# A helical minibinder for the catalytic subunit of bacterial molybdopterin synthase

A site that mixes aromatic rings, prolines and exposed polar groups poses a double problem: a binder must cover the nonpolar surfaces while replacing the hydrogen bonds that the polar groups made with water. Here such a site, on the catalytic subunit of bacterial molybdopterin synthase, was addressed with a 93-residue minibinder. All structures and binding effects below were computed, and none was measured.

Target sequence: MTEPVRIQAADFSQDEEIRALKASSKRMGGIATFLGCARDFSEGRSVSEISFDAYGSMALAEMNKLRSEAIERFKLLDARIVHRIGTVKGGDNIVFIAAGAEHRAAAFDGCRWMIDELKQRVPIWKKEITPQGDSWVTPHP

Starting binder: SLKKKFNKLLAGWKTIVENTIRIFERILGDPDAPDFMKSKTFRSYLKEQLEYYEGLRDELKEIDKELEEENELLEQVIEKLDELIEVIEEILQ

In the starting model, binder helix 1 lay along target Y55, M58 and Q120–P123, while helices 2 and 3 covered target W125 and W136. Each mutant was made from, and compared with, the template, meaning the best design up to that point. Changes always refer to the binder.

## The tryptophan surface and the target's C-terminal tail

The first mutant was F36→Y/T41→S. Binder F36 had rested on target D53, A54, W125 and W136, and T41 had only grazed W136. Given these changes, the model expected diminished binding. Y36 gained a hydrogen bond to the backbone of target A54, and S41 one to W136. The contacts did not explain the decline, although a new hydrogen bond need not repay the cost of stripping water from its partners.

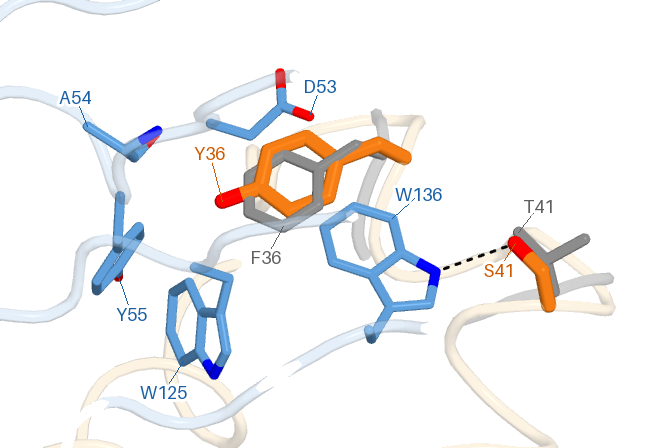
F36→Y/T41→S near target D53, A54, Y55, W125 and W136, with old side chains gray, new ones orange and target residues blue. Dashes in these pictures mark polar contacts in a single prediction; only those that persist from model to model count as bonds in the text.

In G12→E/Q49→A, binder G12 had made no lasting contact, and Q49 had hydrogen-bonded to target T138. Predicted binding was better than that of the starting design, and this mutant became the template. The binder shifted: E12 and L9 met target P141, W13 met H140, and I16 met P139, while A49 scarcely reached T138 and binder R22 lost its salt bridge to target E62. Replacing glycine may have steadied helix 1, and the smaller residue at 49 may have let the target's tail approach.

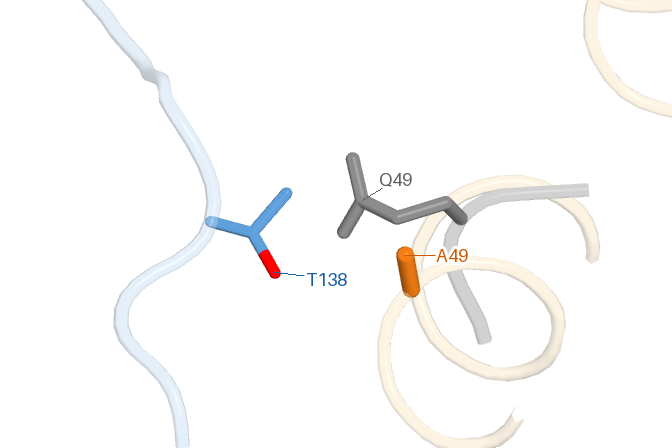
Q49→A beside target T138.

E12→D/S44→A/E48→I/Y53→M altered residues that had touched target P141 (E12), hydrogen-bonded to W136 (S44 to the residue, E48 to its backbone) and leaned on T138 (Y53). With these installed, the design was predicted to be an inferior binder. D12 stayed on target P141 and M53 moved to P139, but A44 and I48 could not hydrogen-bond to W136, a plausible source of the loss.

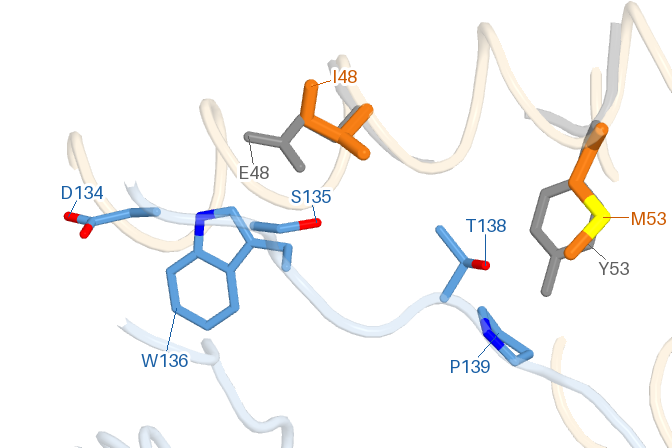
E48→I and Y53→M near target D134–W136, T138 and P139.

W13→V/Y45→V replaced two aromatics, which had covered target H140 and P141, and target W125 and W136, respectively. The model suggested that this mutant likely bound far more loosely. V13 lost touch with the target, whereas V45 still reached both tryptophans. Valine presumably buried much less surface than either ring.

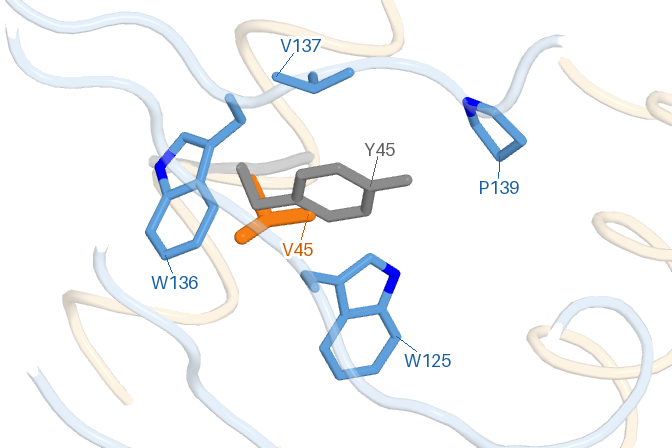
Y45→V near target W125, W136, V137 and P139.

Before F24→I/Y52→F, binder F24 had lain against target W125 and Y52 against T138. This form was predicted to grip the target less tightly. F52 kept target T138 and added H140, but I24 no longer reached W125, and helix 2 lost contacts with target A54 and Y55. Isoleucine, branched close to the backbone, may have been the wrong shape to reach the indole ring.

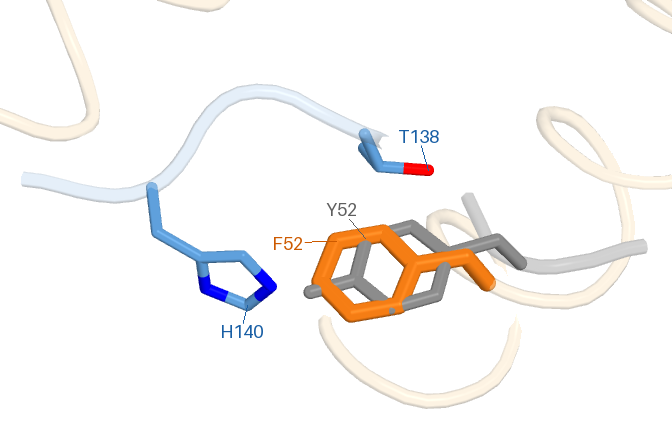
Y52→F beside target T138 and H140.

## The Y55 loop, the Q120 region and their neighbors

In E12→R/I27→F/F36→Q/Y53→W, the old residues had touched target P141 (E12), Y55, M58 and W125 (I27), A54, Y55 and W125 (F36), and T138 (Y53). With these changes in place, predicted binding fell steeply. No reliable complex emerged, so new contacts could not be read. Crowding at 27 and loss of the ring at 36 were both possible causes.

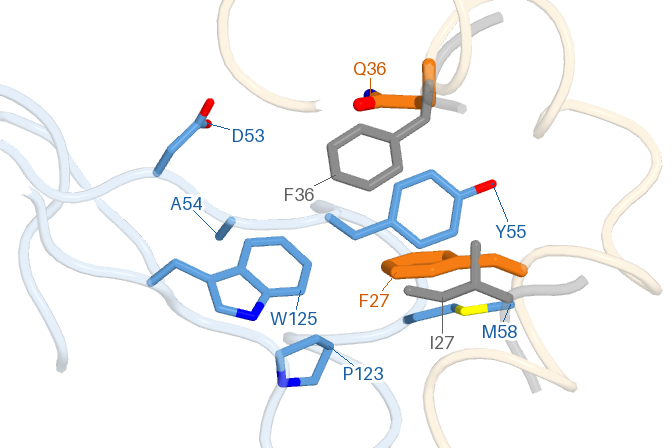
I27→F and F36→Q near target D53–Y55, M58, P123 and W125.

W13→V/N19→S/I23→W/A33→L affected W13 on target H140 and P141, N19 hydrogen-bonded to Q120, I23 on R121 and P123, and A33, whose backbone bonded to Y55. The model expected greatly diminished binding. It could not place the binder with confidence. Besides losing the ring at 13, this mutant put bulkier groups at two contact positions that may have lacked room.

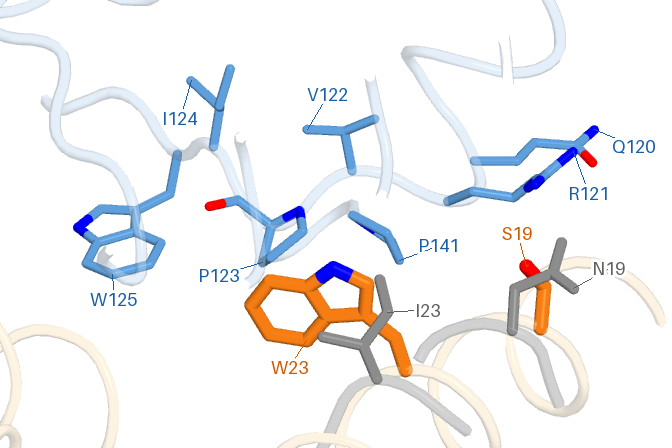
I23→W and N19→S near target Q120–W125 and P141.

In W13→I/A33→M/Y52→S/Y53→N, binder W13 had covered target H140 and P141, A33 had met Y55, and both tyrosines had rested on T138. Predicted binding was far worse than that of the template. The binder moved, none of the new residues held a contact, and L9, E12 and I16 lost contacts with the tail prolines. The aromatics may together have held that tail in place.

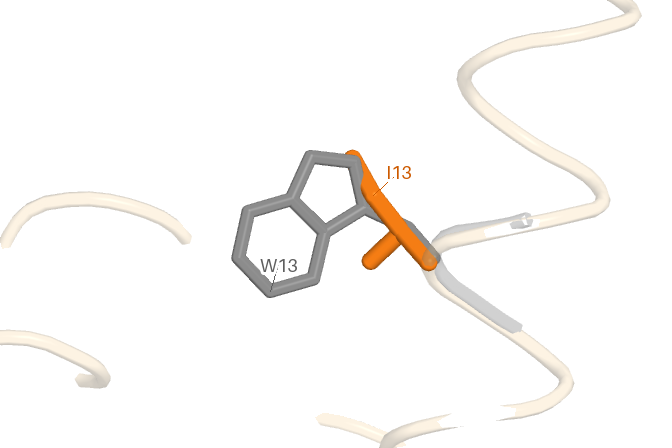
W13→I, with the old binder laid onto the new pose and no target residue near enough to draw.

I23→F/D30→N/F42→Y/E48→K replaced I23 on target R121 and P123, F42 on W125, and two acids, D30 and E48, hydrogen-bonded to Y55 and the W136 backbone, respectively. The result was predicted to be a far inferior binder. No trustworthy arrangement was found. Lysine could not accept a hydrogen bond as glutamate did, but the other changes might equally have been responsible.

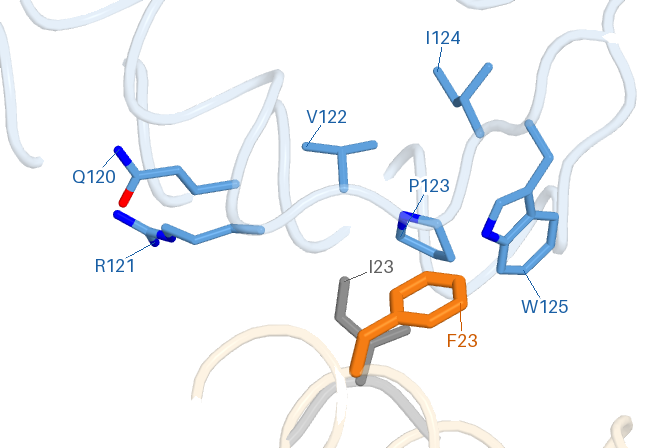
I23→F near target Q120–W125, with the mutant laid onto the earlier design's pose.

In L9→K/I27→L/F36→P/Y52→M, the original side chains had met target P141 (L9), Y55, M58 and W125 (I27), A54, Y55 and W125 (F36), and T138 (Y52). By prediction, the mutant likely bound much more loosely. Its position on the target was uncertain. Proline, which lacks a backbone NH, may have distorted helix 2 while also removing an aromatic contact.

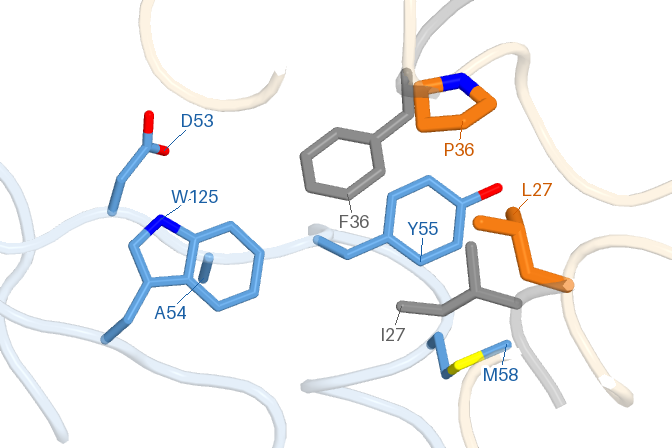
I27→L and F36→P near target D53–Y55, M58 and W125.

## Target P139 and the strand edges

Before I16→Q/E48→M, binder I16 had spanned target P139, H140 and P141, and E48 had hydrogen-bonded to the W136 backbone. This form was modelled as gripping less tightly. Q16 retained only target P141, and M48 touched W136 and T138 without the hydrogen bond. Each position probably received unsuitable chemistry: a polar group against prolines, and a nonpolar one against exposed backbone.

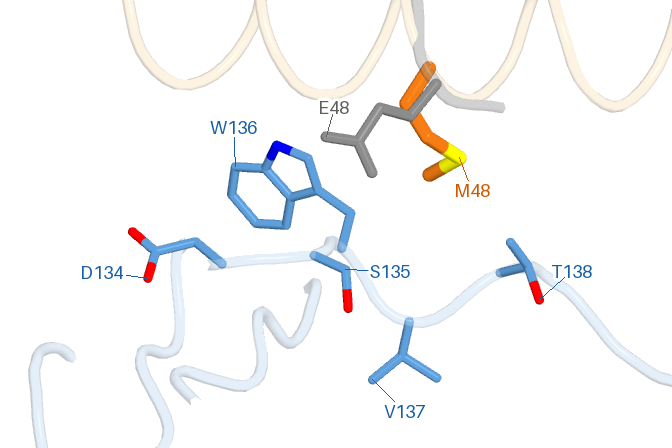
E48→M beside target D134–T138.

In I16→V/T20→Q/F24→L/F36→Y, I16 had covered target P139–P141, T20 had lacked a stable partner, F24 had touched W125, and F36 had touched A54, Y55 and W125. With these changes in place, predicted binding rose, and the mutant became the template. V16 and L24 preserved their contacts, Q20 reached target P139, and Y36 hydrogen-bonded to D53 and W125. Binder Y45 also met target P139, and Y53 bonded to its backbone. Closer enclosure of that proline may have helped. F36→Y had appeared in the weaker first mutant too, so any benefit from it probably depended on its surroundings.

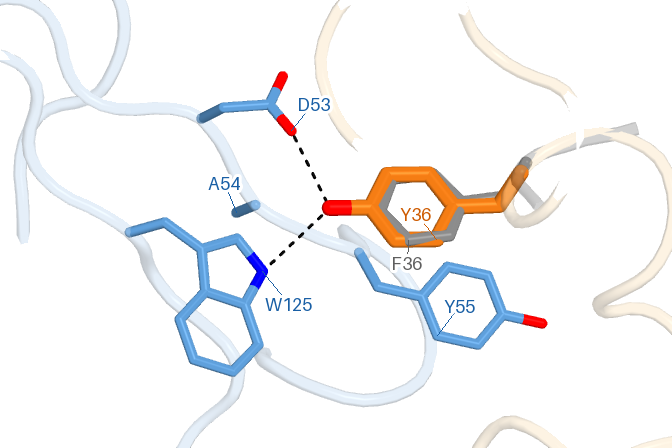
F36→Y near target D53–Y55 and W125.

W13→Y/R26→K/Y36→F/A49→M altered W13 on target H140 and P141, R26 on M58 and salt-bridged to E62, Y36 bonded to D53 and W125, and A49 just within reach of T138. The model expected sharply diminished binding. The binder shifted, K26 lacked the salt bridge, F36 lacked the hydrogen bonds, and M49 pressed on target T138. Y13 made no lasting contact, and E12, V16 and Q20 lost their proline partners. A smaller ring at 13 or added bulk at 49 may have dislodged the tail.

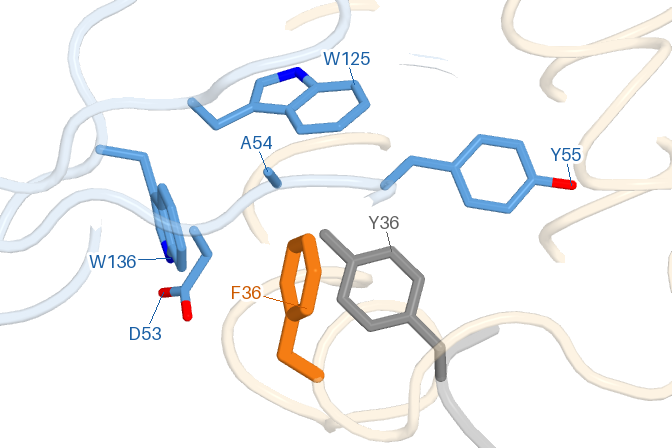
Y36→F near target D53–Y55, W125 and W136, with the old binder laid onto the new pose.

In L9→V/Q20→Y/A33→V/Y45→F, L9 had brushed target P141, Q20 had touched P139, A33 had bonded through its backbone to Y55, and Y45 had covered W125, W136 and P139. Predicted binding was much worse than the template's. F45 kept its partners, V9 had none, and Y20 reached target W125 as L24 lost it. The backbone bonds from binder residues 32 and 33 to target Y55 disappeared, suggesting that valine fitted this turn poorly.

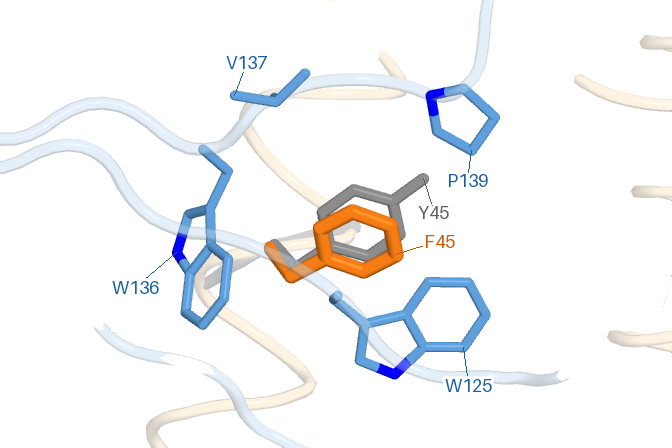
Y45→F near target W125, W136, V137 and P139.

## The polar rim and the adjoining core

Before N19→A/Q20→R/D32→E/A49→D, N19 had hydrogen-bonded to target Q120, Q20 had touched P139, the D32 backbone had bonded to Y55, and A49 had skimmed T138. With these installed, the design was predicted to be a markedly inferior binder. R20 and D49 kept similar contacts, but A19 and E32 lost the hydrogen bonds. Those losses, or new charges near the target's tail, could have accounted for the drop.

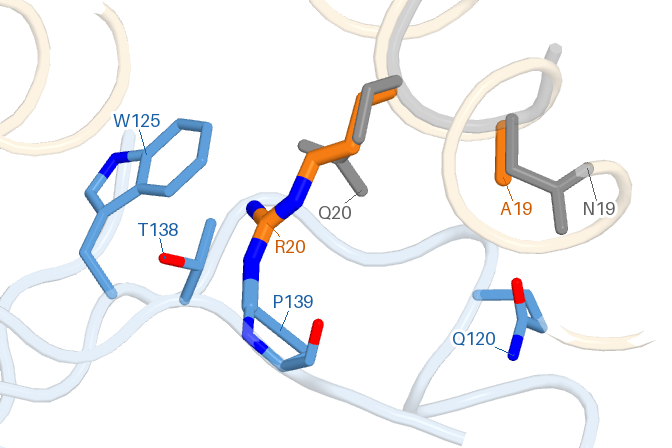
Q20→R and N19→A near target Q120, W125, T138 and P139.

In S39→R/T41→S, S39 had no regular partner, and T41 had lain against target D53 and W136. The model indicated that the mutant likely bound about as before, and the template was retained. R39 only grazed target D53 and A54, while S41 hydrogen-bonded to D53. Binder Y45 gained a hydrogen bond to target W125 as Y36 lost one, so gains and losses may have cancelled.

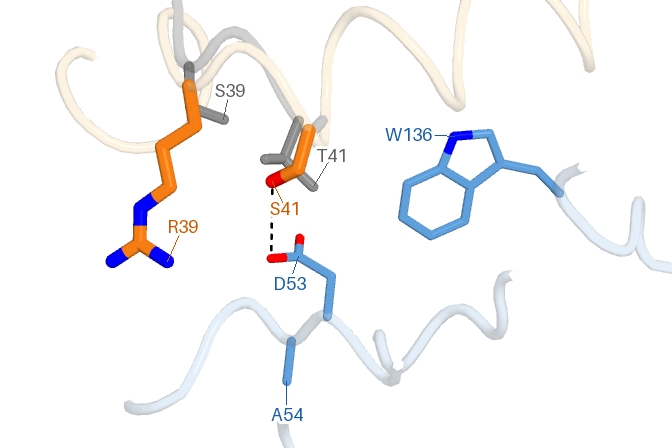
T41→S and S39→R near target D53, A54 and W136.

N19→L/R26→Y/Y36→T/F42→I replaced the hydrogen-bond partner of target Q120 (N19), the salt-bridge partner of E62 (R26), and two rings next to W125 (Y36 and F42). This form was predicted to grip far less tightly. No dependable complex was obtained. Polar anchors and aromatic cover were removed together, and their effects could not be separated.

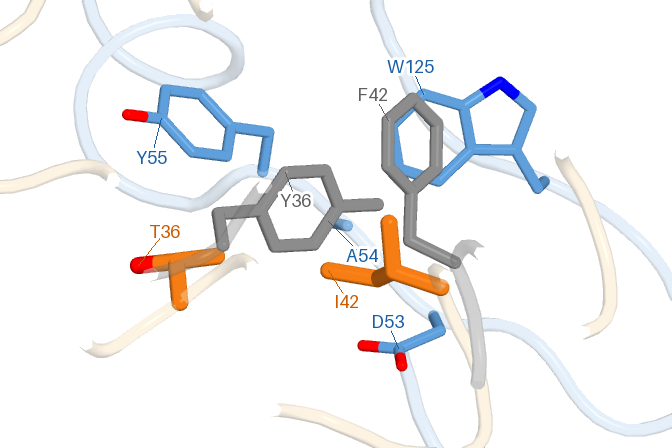
Y36→T and F42→I near target D53–Y55 and W125.

In A33→E/E48→I, A33 had bonded through its backbone to target Y55, and E48 to the backbone of W136. With the pair in place, predicted binding fell sharply. E33 touched target Y55 but hydrogen-bonded to S57 instead, I48 only rested on W136, and binder I27 and D30 left target M58. As with the earlier replacements at 48, the strand edge probably missed its carboxylate partner, although the larger residue at 33 may also have contributed.

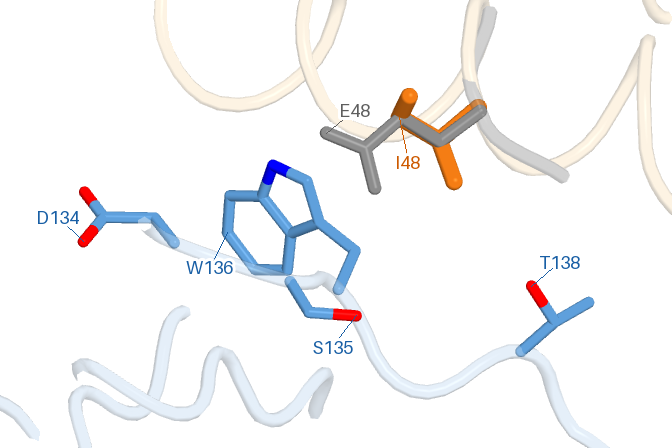
E48→I near target D134–W136 and T138.

F42→Y/Y45→M/A49→S/Y53→F changed F42 on target W125, Y45 on W125, W136 and P139, A49 near T138, and Y53 on T138 and bonded to the P139 backbone. The model expected strongly diminished binding. Y42 stayed on target W125, but S49 had no partner, M45 lost P139, and F53 lacked the hydroxyl for the backbone bond. Binder I23 and L24 also left target W125. Helix 3 appeared to have loosened its hold on the tail.

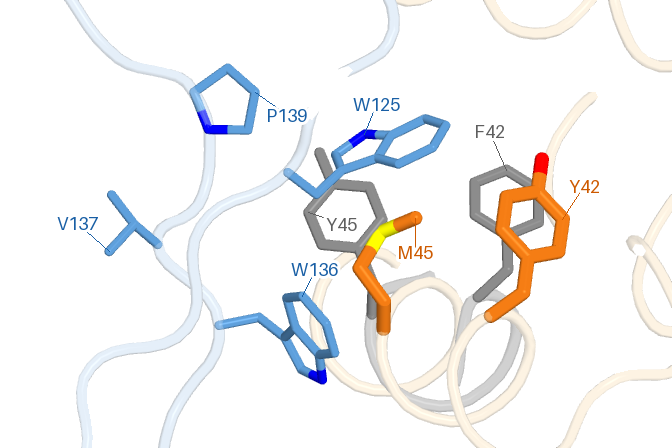
Y45→M and F42→Y near target W125, W136, V137 and P139.

## The resulting interface

The best design overall carried G12→E/Q49→A and I16→V/T20→Q/F24→L/F36→Y. It was predicted to bind better than the starting design, with a confidently modelled interface.

Final binder: SLKKKFNKLLAEWKTVVENQIRILERILGDPDAPDYMKSKTFRSYLKEALEYYEGLRDELKEIDKELEEENELLEQVIEKLDELIEVIEEILQ

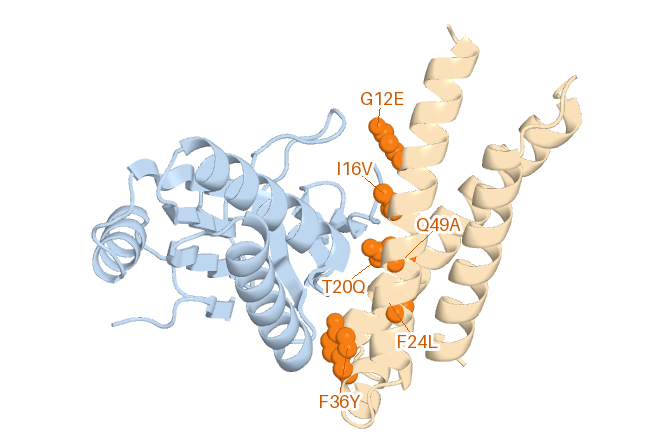
The final complex, with the target pale blue, the binder pale orange and side chains differing from the start as orange spheres.

Every mutant combined changes, so the preferences for individual positions were inferences. The predictions favored enclosing the target's tail, T138–P141, with tryptophan at binder position 13, a compact aliphatic residue at 16, E12 and Q20 alongside, tyrosines at 52 and 53, and alanine at 49. Over target W125 and W136, they favored the rings of binder Y36, F42 and Y45, flanked by aliphatic I23 and L24, with I27 covering target Y55 and M58.

Around this core, the favored polar pairs were binder E48 and S44 with target W136, N19 with Q120, R26 with E62, Y36 with D53 and W125, and D30 and the backbone at 32 and 33 with Y55. Binder positions 39 and 41 appeared more tolerant. The predictions disfavored mutants that shrank W13, replaced Y45, enlarged I23, A33 or A49, removed the ring at 36, or gave up the carboxylate at 48.